User: The target is a GNAT family N-acetyltransferase from Paenibacillus.

Target sequence: MRINEIFDSTPLMETSRLLLRKLSVEDAEEYFSLASNPLAAKHTIWNAHITIEDSISYLSGLQAKMDHGQAFHWGIIDKATGTFIGRVGFIHFDTLHRLSEVGFALHCDWWGQGIMSEAALPMIRYGFEELGLNRIEGRCNADNLASERVLLKIGMTFEGILRRQLKIKDEFIDQKMYAILNSDFNELQDGALGRIKGI

Starting nanobody, numbered sequentially: QVQLVESGGGLVQAGGSLRLSCAASGSIISVNWMGWYRQAPGKQRELVATIEKKGRTAYADSVKGRFTISRDNAKNTVYLQMNSLKPEDTAVYYCRHISIVDGIVFDYWGQGTQVTVSS

Structure prediction before any mutation:
């Protein structure tokens, strides 16, 4: 696996609407705007941020993981406004089994516009093509329909319910497990090119 | 009528430095972000450096630590300082500006400047 050789740099990526660049502690002010909204924290293990210092601390923790090759996190920049609007990333790795999990958050003003699925696809491609992953997982609270829709849109397959897997806001919550395999991703790319008559 | 004009390209030996400039002709009221791209012969155009509205910079892995993007808003100019140049940096370099005026997105590209790095 080439994770350690590539990981230190978290590649710059672009979509039609978005720039994806390495998440930084310098994003704390904009991240606070996202994380201070109670709706953004509703389904998460973290509580809504009360002060900018909460956001600095959170981003510093992510930076430390990235510095040690334990995570890859991108800040999502809306090109039209030039503003930081969210994050997407690989929240941990199992290098022996070539496995990772996606995590994401988006400012609520940008929900419902297909932004997160647009941001996640180039990251998933990077995970398979450059990091050599075999499997990328996604989890969501069983009642988090918006996150589930993102997982479906990026081509993940439902694998089951992990009963009461996570403690969130002092309750044990069922998690829906989704995954996409490298082989699934290759078929999706072939399907995306399927409108071009065969080779 | 805004045109972006790149300058500062040329031939340089490996290990050398160049500074690219991208000047806007005409009036650009607000720049949301700026970027430098490059295209080597037979390759896809790739983004190499960006600078956001608030000044946050980001770089492609292949140039990180060697290239520095900056801007001078009074001159409507963006720069790319390229140090420790390698033969693989040989490409046509393009600048790009995105701005919003009255809710309309304007996406400007320069014509390109050739950078050639000899070994």
């Amino acid at each position: 696996m080439r994770i350690n050789e590539i990981f230190d740099s978290t590649p710059l990526m672009e979509t039609s609407r978005l720039l994806l660049r390495k998440l930084s502690v310098e994003d704390a002010e904009e991240y606070f705007s996202l994380a201070s909204n109670p709706l953004a924290a509703k389904h998460t293990i973290w509580n809504a941020h009360i002060t900018i210092e909460d956001s600095i601390s959170y981003l510093s923790g992510l930076q430390a993981k990235m510095d040690h090759g334990q995570a890859f996190h991108w800040g999502i920049i809306d090109k039209a406004t030039g503003t930081f609007i969210g994050r997407v990333g690989f929240i941990h790795f199992d290098t022996l089994h070539r496995l990772s999990e996606v995590g994401f958050a988006l400012h609520c003003d940008w929900w419902g516009q297909g932004i997160m699925s647009e941001a996640a696809l180039p990251m998933i491609r990077y995970g398979f093509e450059e990091l050599g992953l075999n499997r990328i997982e996604g989890r969501c609270n069983a009642d988090n329909l918006a996150s589930e829709r993102v997982l479906l849109k990026i081509g993940m397959t439902f694998e089951g319910i992990l009963r009461r897997q996570l403690k969130i806001k002092d309750e044990f919550i069922d998690q829906k497990m989704y995954a996409i395999l490298n082989s699934d991703f290759n078929e999706l790319q072939d399907g995306a090119l399927g409108r071009i008559k065969g080779i | 009528q805004v045109q972006l004009v790149e300058s500062g390209g040329g031939l340089v030996q490996a290990g050398g430095s160049l500074r690219l400039s991208c000047a806007a002709s005409g009036s650009i009221i607000s720049v949301n972000w700026m970027g430098w791209y490059r295209q080597a012969p037979g390759k896809q155009r790739e983004l190499v450096a960006t600078i956001e509205k608030k000044g946050r910079t980001a770089y492609a892995d292949s140039v990180k630590g060697r290239f520095t993007i900056s801007r001078d808003n009074a001159k409507n100019t963006v720069y790319l300082q390229m140090n420790s140049l390698k033969p693989e940096d040989t490409a046509v370099y393009y600048c790009r500006h995105i701005s919003i005026v009255d809710g309309i997105v304007f996406d400007y590209w320069g014509q390109g400047t050739q950078v050639t790095v000899s070994s």

Model: Every structure and outcome here is predicted, with nothing measured in a lab.

User: How does K53Y+I98L+I100L compare with the starting design in affinity? The binder's K53 grazes target T81 and G82, while in CDR3, I98 packs against target K79 and I100 against A80 and T81.

Model: It is predicted to fall short. The model cannot place it confidently, so there are no new contacts to reveal which swap is responsible. The starting design remains the incumbent.

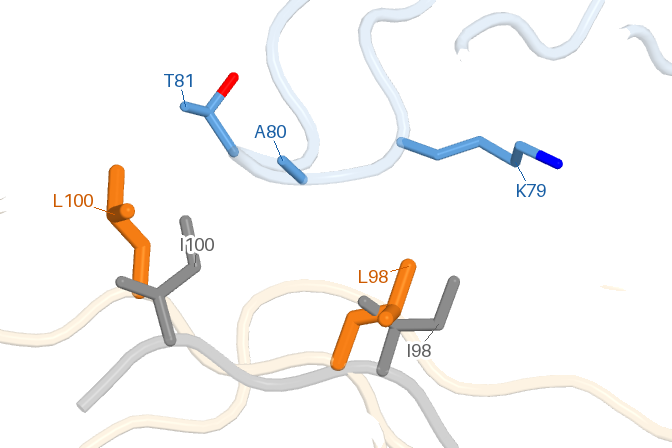
I98L and I100L near target K79, A80 and T81, with old side chains gray, new ones orange and target residues blue. The close-ups each come from a single predicted structure, whose polar contacts are dashed; only those that persist from model to model count as bonds in the text.

User: Does E52G+R56N+I100F weaken the hold? In CDR2, E52 forms a salt bridge with target R21 and rests on I77. R56 pairs with target E26 and hydrogen-bonds to S24.

Model: Yes, the predicted hold is reduced, and no reliable pose emerges. Removing two charged partners at once may be the cause, though I100F could contribute. The incumbent stays.

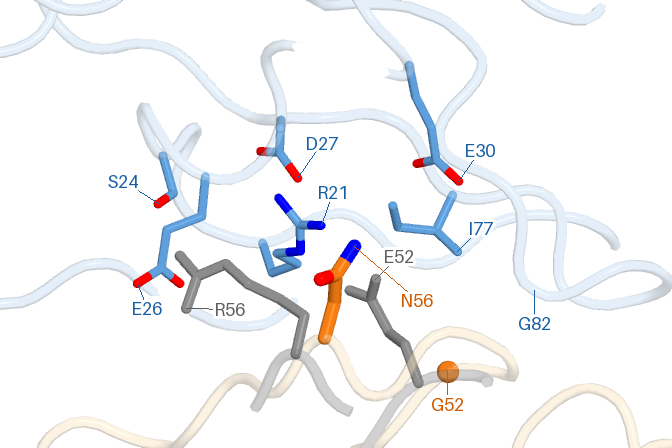
E52G and R56N near target R21, S24, E26 and I77.

User: Is W33F a gain or a loss? This CDR1 tryptophan only brushes target K79.

Model: Seemingly a large gain in predicted binding, making this the incumbent. F33 packs against both L19 and K79 of the target. The smaller, nonpolar ring probably fits better between the leucine and the lysine's carbon chain. Binder N32 also gains packing against target A80, while I100 loses its packing against A80 and T81.

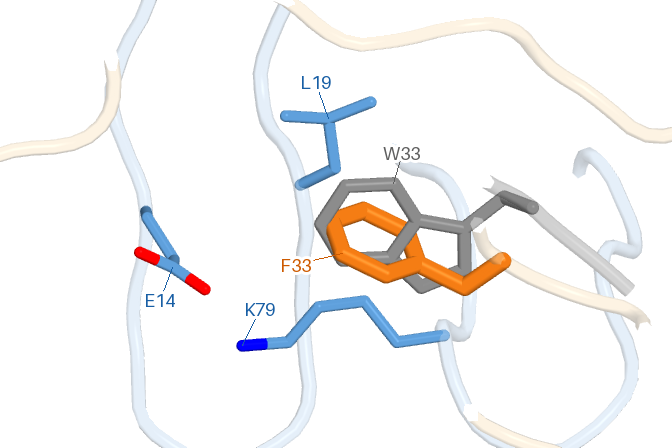
W33F near target E14, L19 and K79.

User: Is R56T favourable? Besides its bonds to target S24 and E26, R56 lies against the similarly charged R21.

Model: It is predicted to be neutral, so the incumbent stands. T56 just skims target R21 and E26, but binder K54 gains a hydrogen bond to the E26 backbone and I100 recovers its packing. These gains, with relief of the charge repulsion, may offset the lost bonds.

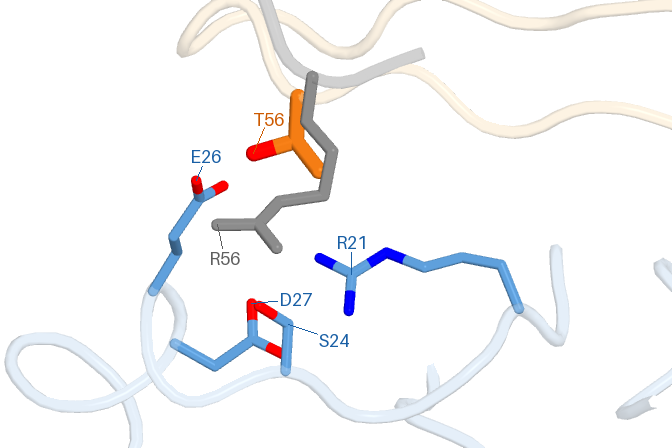
R56T near target R21, S24, E26 and D27.

User: Assess whether V31P+A58S+I100L damages binding. V31 in CDR1 has no lasting contact, A58 in CDR2 rests on target L12 and R21, and I100 grazes A80.

Model: It doesn't; predicted binding improves, and this design becomes the incumbent. P31 stays clear of the target, S58 keeps only L12, and L100 brushes A80 and T81. Binder K53 gains a backbone-to-backbone hydrogen bond with target G82, while N32 loses its A80 packing. The new bond may help, but no single swap can be credited.

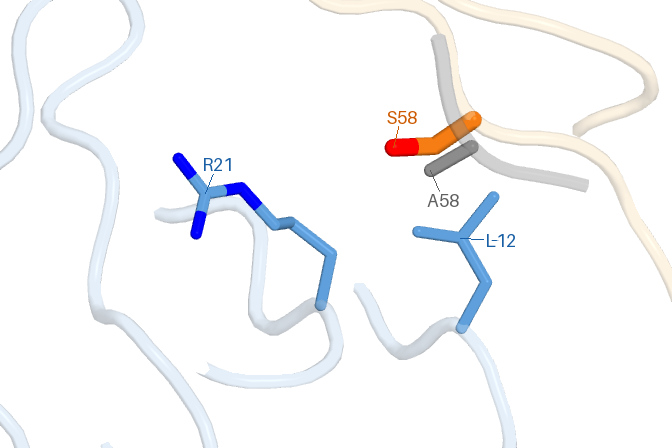
A58S near target L12 and R21.

User: True or false: F33Y+T50S+K53R binds less tightly than the incumbent. F33 and the CDR2 residue T50 both pack against target L19, and K53 bonds to G82.

Model: True, it is predicted to bind much less tightly, and is dropped. Y33 keeps only target K79, S50 hardly reaches L12 and L19, and R53 loses the G82 bond. Adding a hydroxyl at 33 and removing a methyl at 50 plausibly spoils the nonpolar packing around L19.

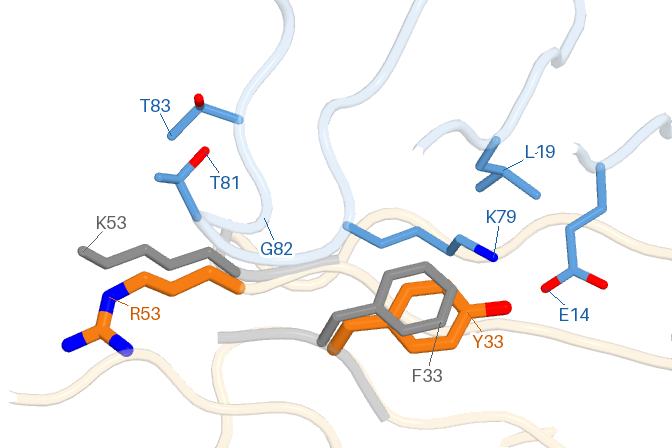
F33Y and K53R near target L19, K79, T81 and G82.

User: How does S30E+P31V+F33W+R56K compare in affinity? Binder S30 and P31 make no stable contact, F33 sits against target L19 and K79, and R56 now pairs with both E26 and D27.

Model: It falls far short in the prediction, so the incumbent holds. W33 loses target L19, K56 keeps the E26 salt bridge but not the one to D27, and K53 loses its G82 bond. Tryptophan is the likeliest cause, since replacing it alone helped so much.

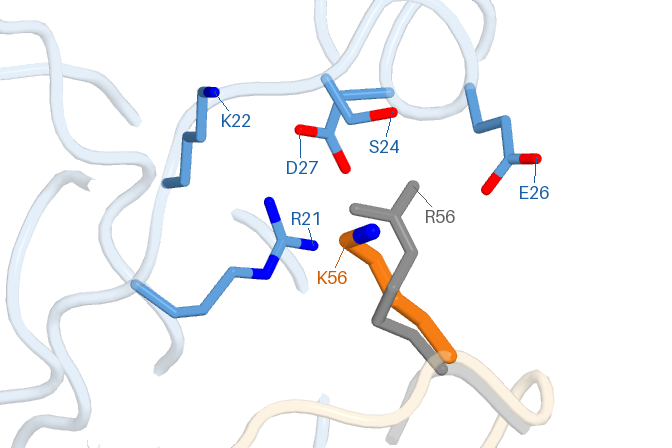
R56K near target R21, E26 and D27.

User: Does N32D+K54R+Y59W+S99D loosen the hold? N32 hydrogen-bonds to the backbone of target A80 and rests on T81, and K54 pairs with target E29 and E30. Y59 and S99 skim target L12 and A80, respectively.

Model: Yes, the modelled hold is greatly reduced, with no trustworthy pose, and the design is discarded. Aspartate lacks asparagine's hydrogen-bond donor, which might cost the A80 bond, but the other swaps could matter too.

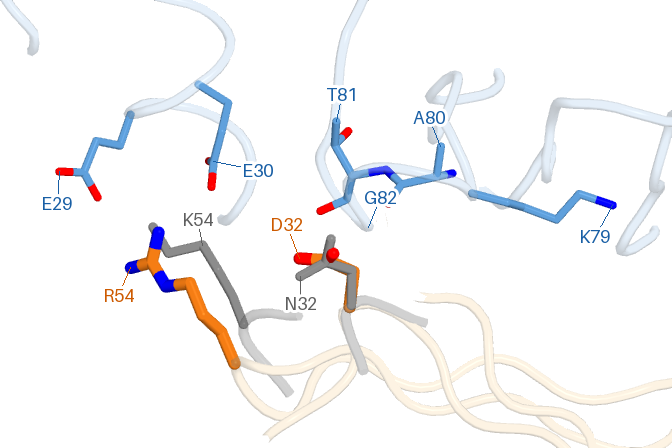
N32D and K54R, laid onto the earlier design's pose, near target E29, E30, A80 and T81.

User: Is N32I+T50P+I98V a gain or a loss? The original residues contact target A80 and T81, L19, and K79, respectively.

Model: Seemingly a large predicted loss, leaving the incumbent in place. The binder's position becomes uncertain. Isoleucine's side chain cannot hydrogen-bond, proline may distort the strand, and valine has less reach, so any of them could contribute.

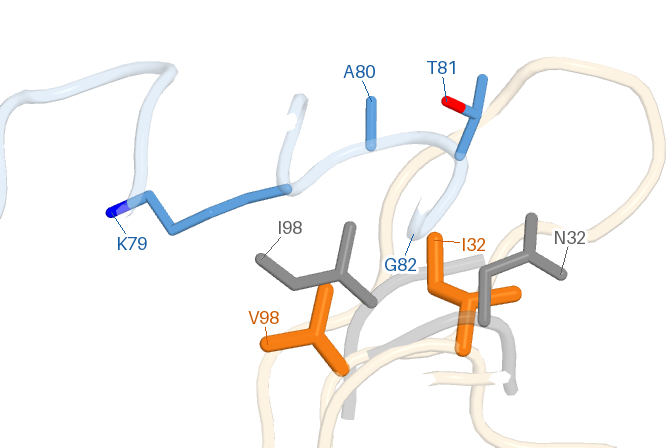
N32I and I98V near target K79, A80 and T81.

User: Is V105T favourable? This CDR3 valine leans on target A80.

Model: The prediction is neutral, and the swap is not kept. Threonine retains the contact, probably because it has nearly the same shape. Elsewhere, binder N32 regains packing against A80 and K53 loses G82, so the G82 bond seems dispensable.

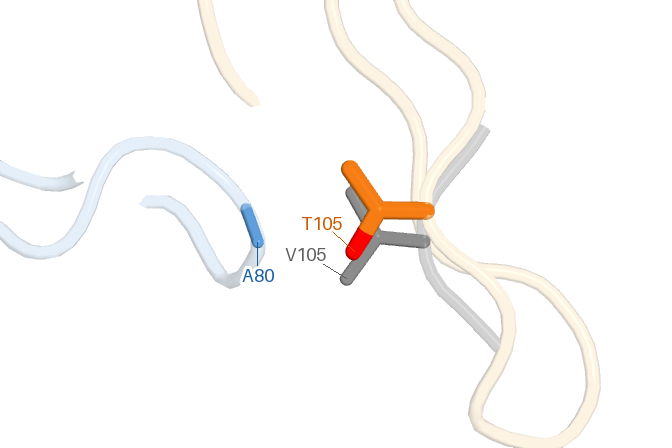
V105T beside target A80.

User: Assess whether R96L damages binding. R96 in CDR3 forms a salt bridge with target E14, close to the positively charged K79.

Model: It does; predicted binding suffers badly, and the incumbent stays. This swap alone leaves the model without a convincing pose. Arginine's long, polar reach to E14 apparently outweighs any repulsion from K79.

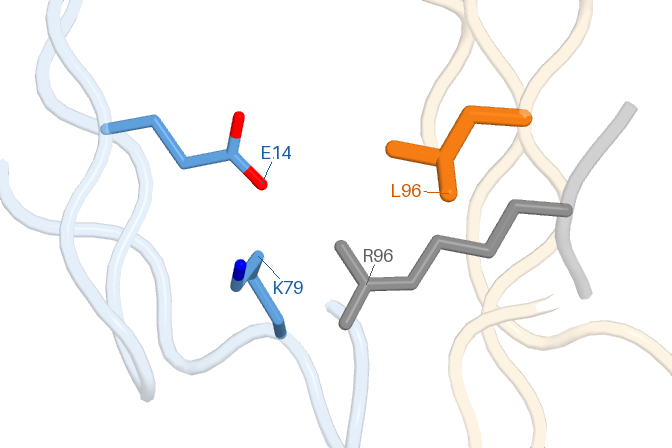
R96L near target E14 and K79.

User: True or false: F33Y+T50I+S58Y binds less tightly. F33 and T50 share target L19, and S58 touches L12.

Model: True, far less tightly by prediction, so it is set aside. No dependable pose shows the new contacts. All three side chains grow, which may crowd this patch. Both designs with Y33 fare poorly, though neither tests it alone.

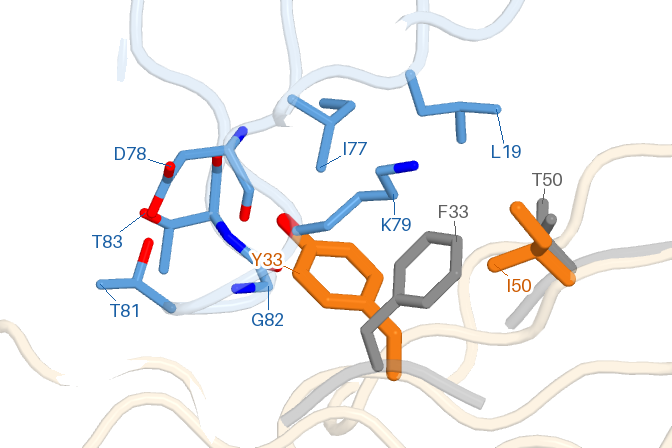
F33Y and T50I, laid onto the earlier design's pose, near target L19, I77 and K79.

User: How does N32R+E52Y+R56G+R96H compare in affinity? N32 bonds to target A80, while E52, R56 and R96 pair with target R21, E26 and D27, and E14, respectively.

Model: It is predicted to fall well below the incumbent, which stays. The model finds no secure placement, probably because so many polar partners are replaced together.

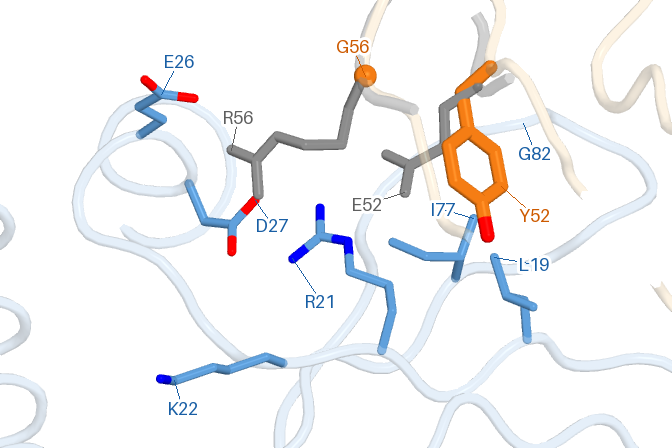
E52Y and R56G, laid onto the earlier design's pose, near target R21, E26, D27 and I77.

User: Does I28T+S30E+M34S+V105T reduce the hold? I28, S30 and M34 in CDR1 have no persistent target contact, and V105 rests on target A80.

Model: No, the predicted hold becomes firmer, and this is the new incumbent. T105 keeps A80 and the other three still make no lasting contact, so the contacts don't explain the gain. V105T alone was neutral, which suggests an indirect effect involving CDR1.

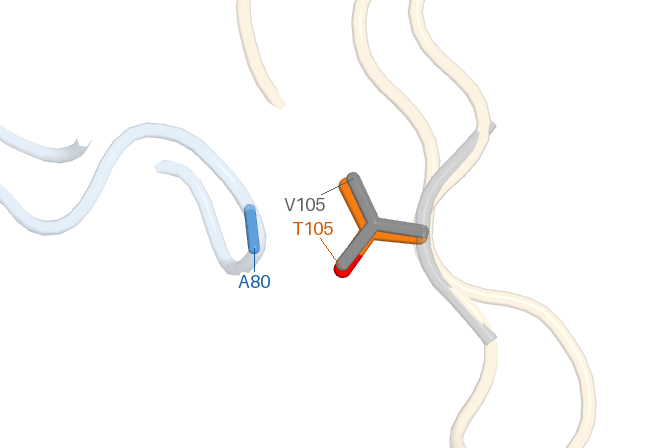
V105T beside target A80.

User: Is S58T+Y59N+R96K a gain or a loss? S58 packs against target L12, Y59 brushes it, and R96 pairs with target E14.

Model: Seemingly neither; the prediction is a wash, and the incumbent stands. T58 adds packing against target R21, N59 still brushes L12, and K96 loses the E14 salt bridge while staying near K79. That bridge is therefore not always needed. Keeping a positive charge may suffice, or the added packing may compensate.

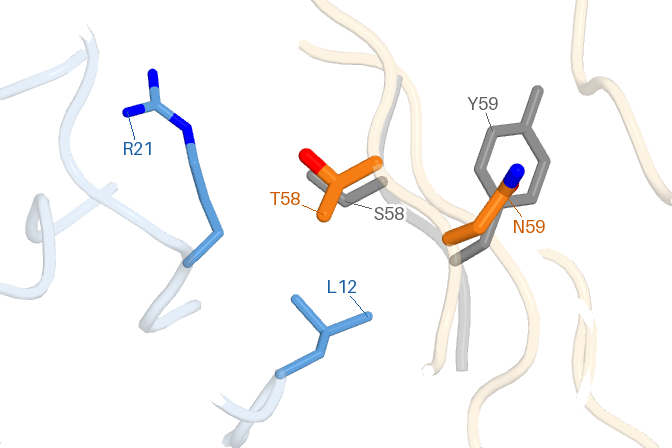
S58T and Y59N near target L12 and R21.

User: Which design is best overall, and what does this target want?

Model: The best carries I28T+S30E+V31P+W33F+M34S+A58S+I100L+V105T. It has a confidently modelled interface and is predicted to bind far better than the start.

Final sequence: QVQLVESGGGLVQAGGSLRLSCAASGSTIEPNFSGWYRQAPGKQRELVATIEKKGRTSYADSVKGRFTISRDNAKNTVYLQMNSLKPEDTAVYYCRHISLVDGITFDYWGQGTQVTVSS

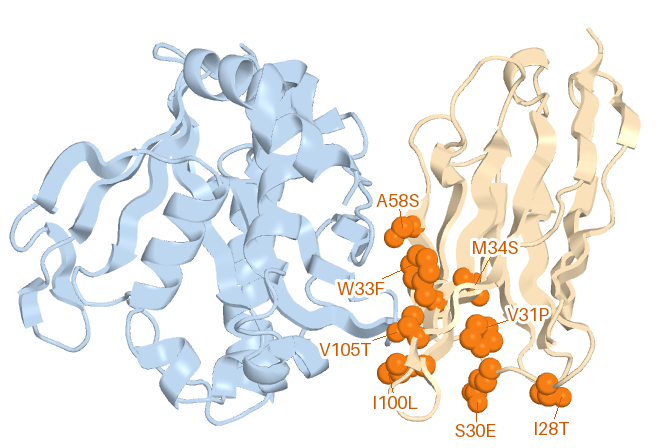
The final complex, with the target pale blue, the binder pale orange and side chains that differ from the start as orange spheres.

The predictions most clearly favor phenylalanine at binder position 33, against target L19 and K79, and a positive side chain at 96, near target E14. Arginine there makes the salt bridge, while lysine is tolerated alongside other swaps.

They also support keeping binder N32 as a hydrogen-bond partner for the target's A80 backbone, T50 against L19, acidic E52 opposite R21, basic K54 opposite E29 and E30, and nonpolar I98 against K79, although none of these is changed alone. In the framework, Y37 meets target E14, L47 meets L12 and E14, and D61 meets S9, all untested.

There is more freedom at binder position 56, which takes arginine or threonine, and at 105, which takes valine or threonine. Small side chains suit 58, beside target L12. The predictions argue against tryptophan and probably tyrosine at 33, leucine at 96, and replacing several polar partners at once.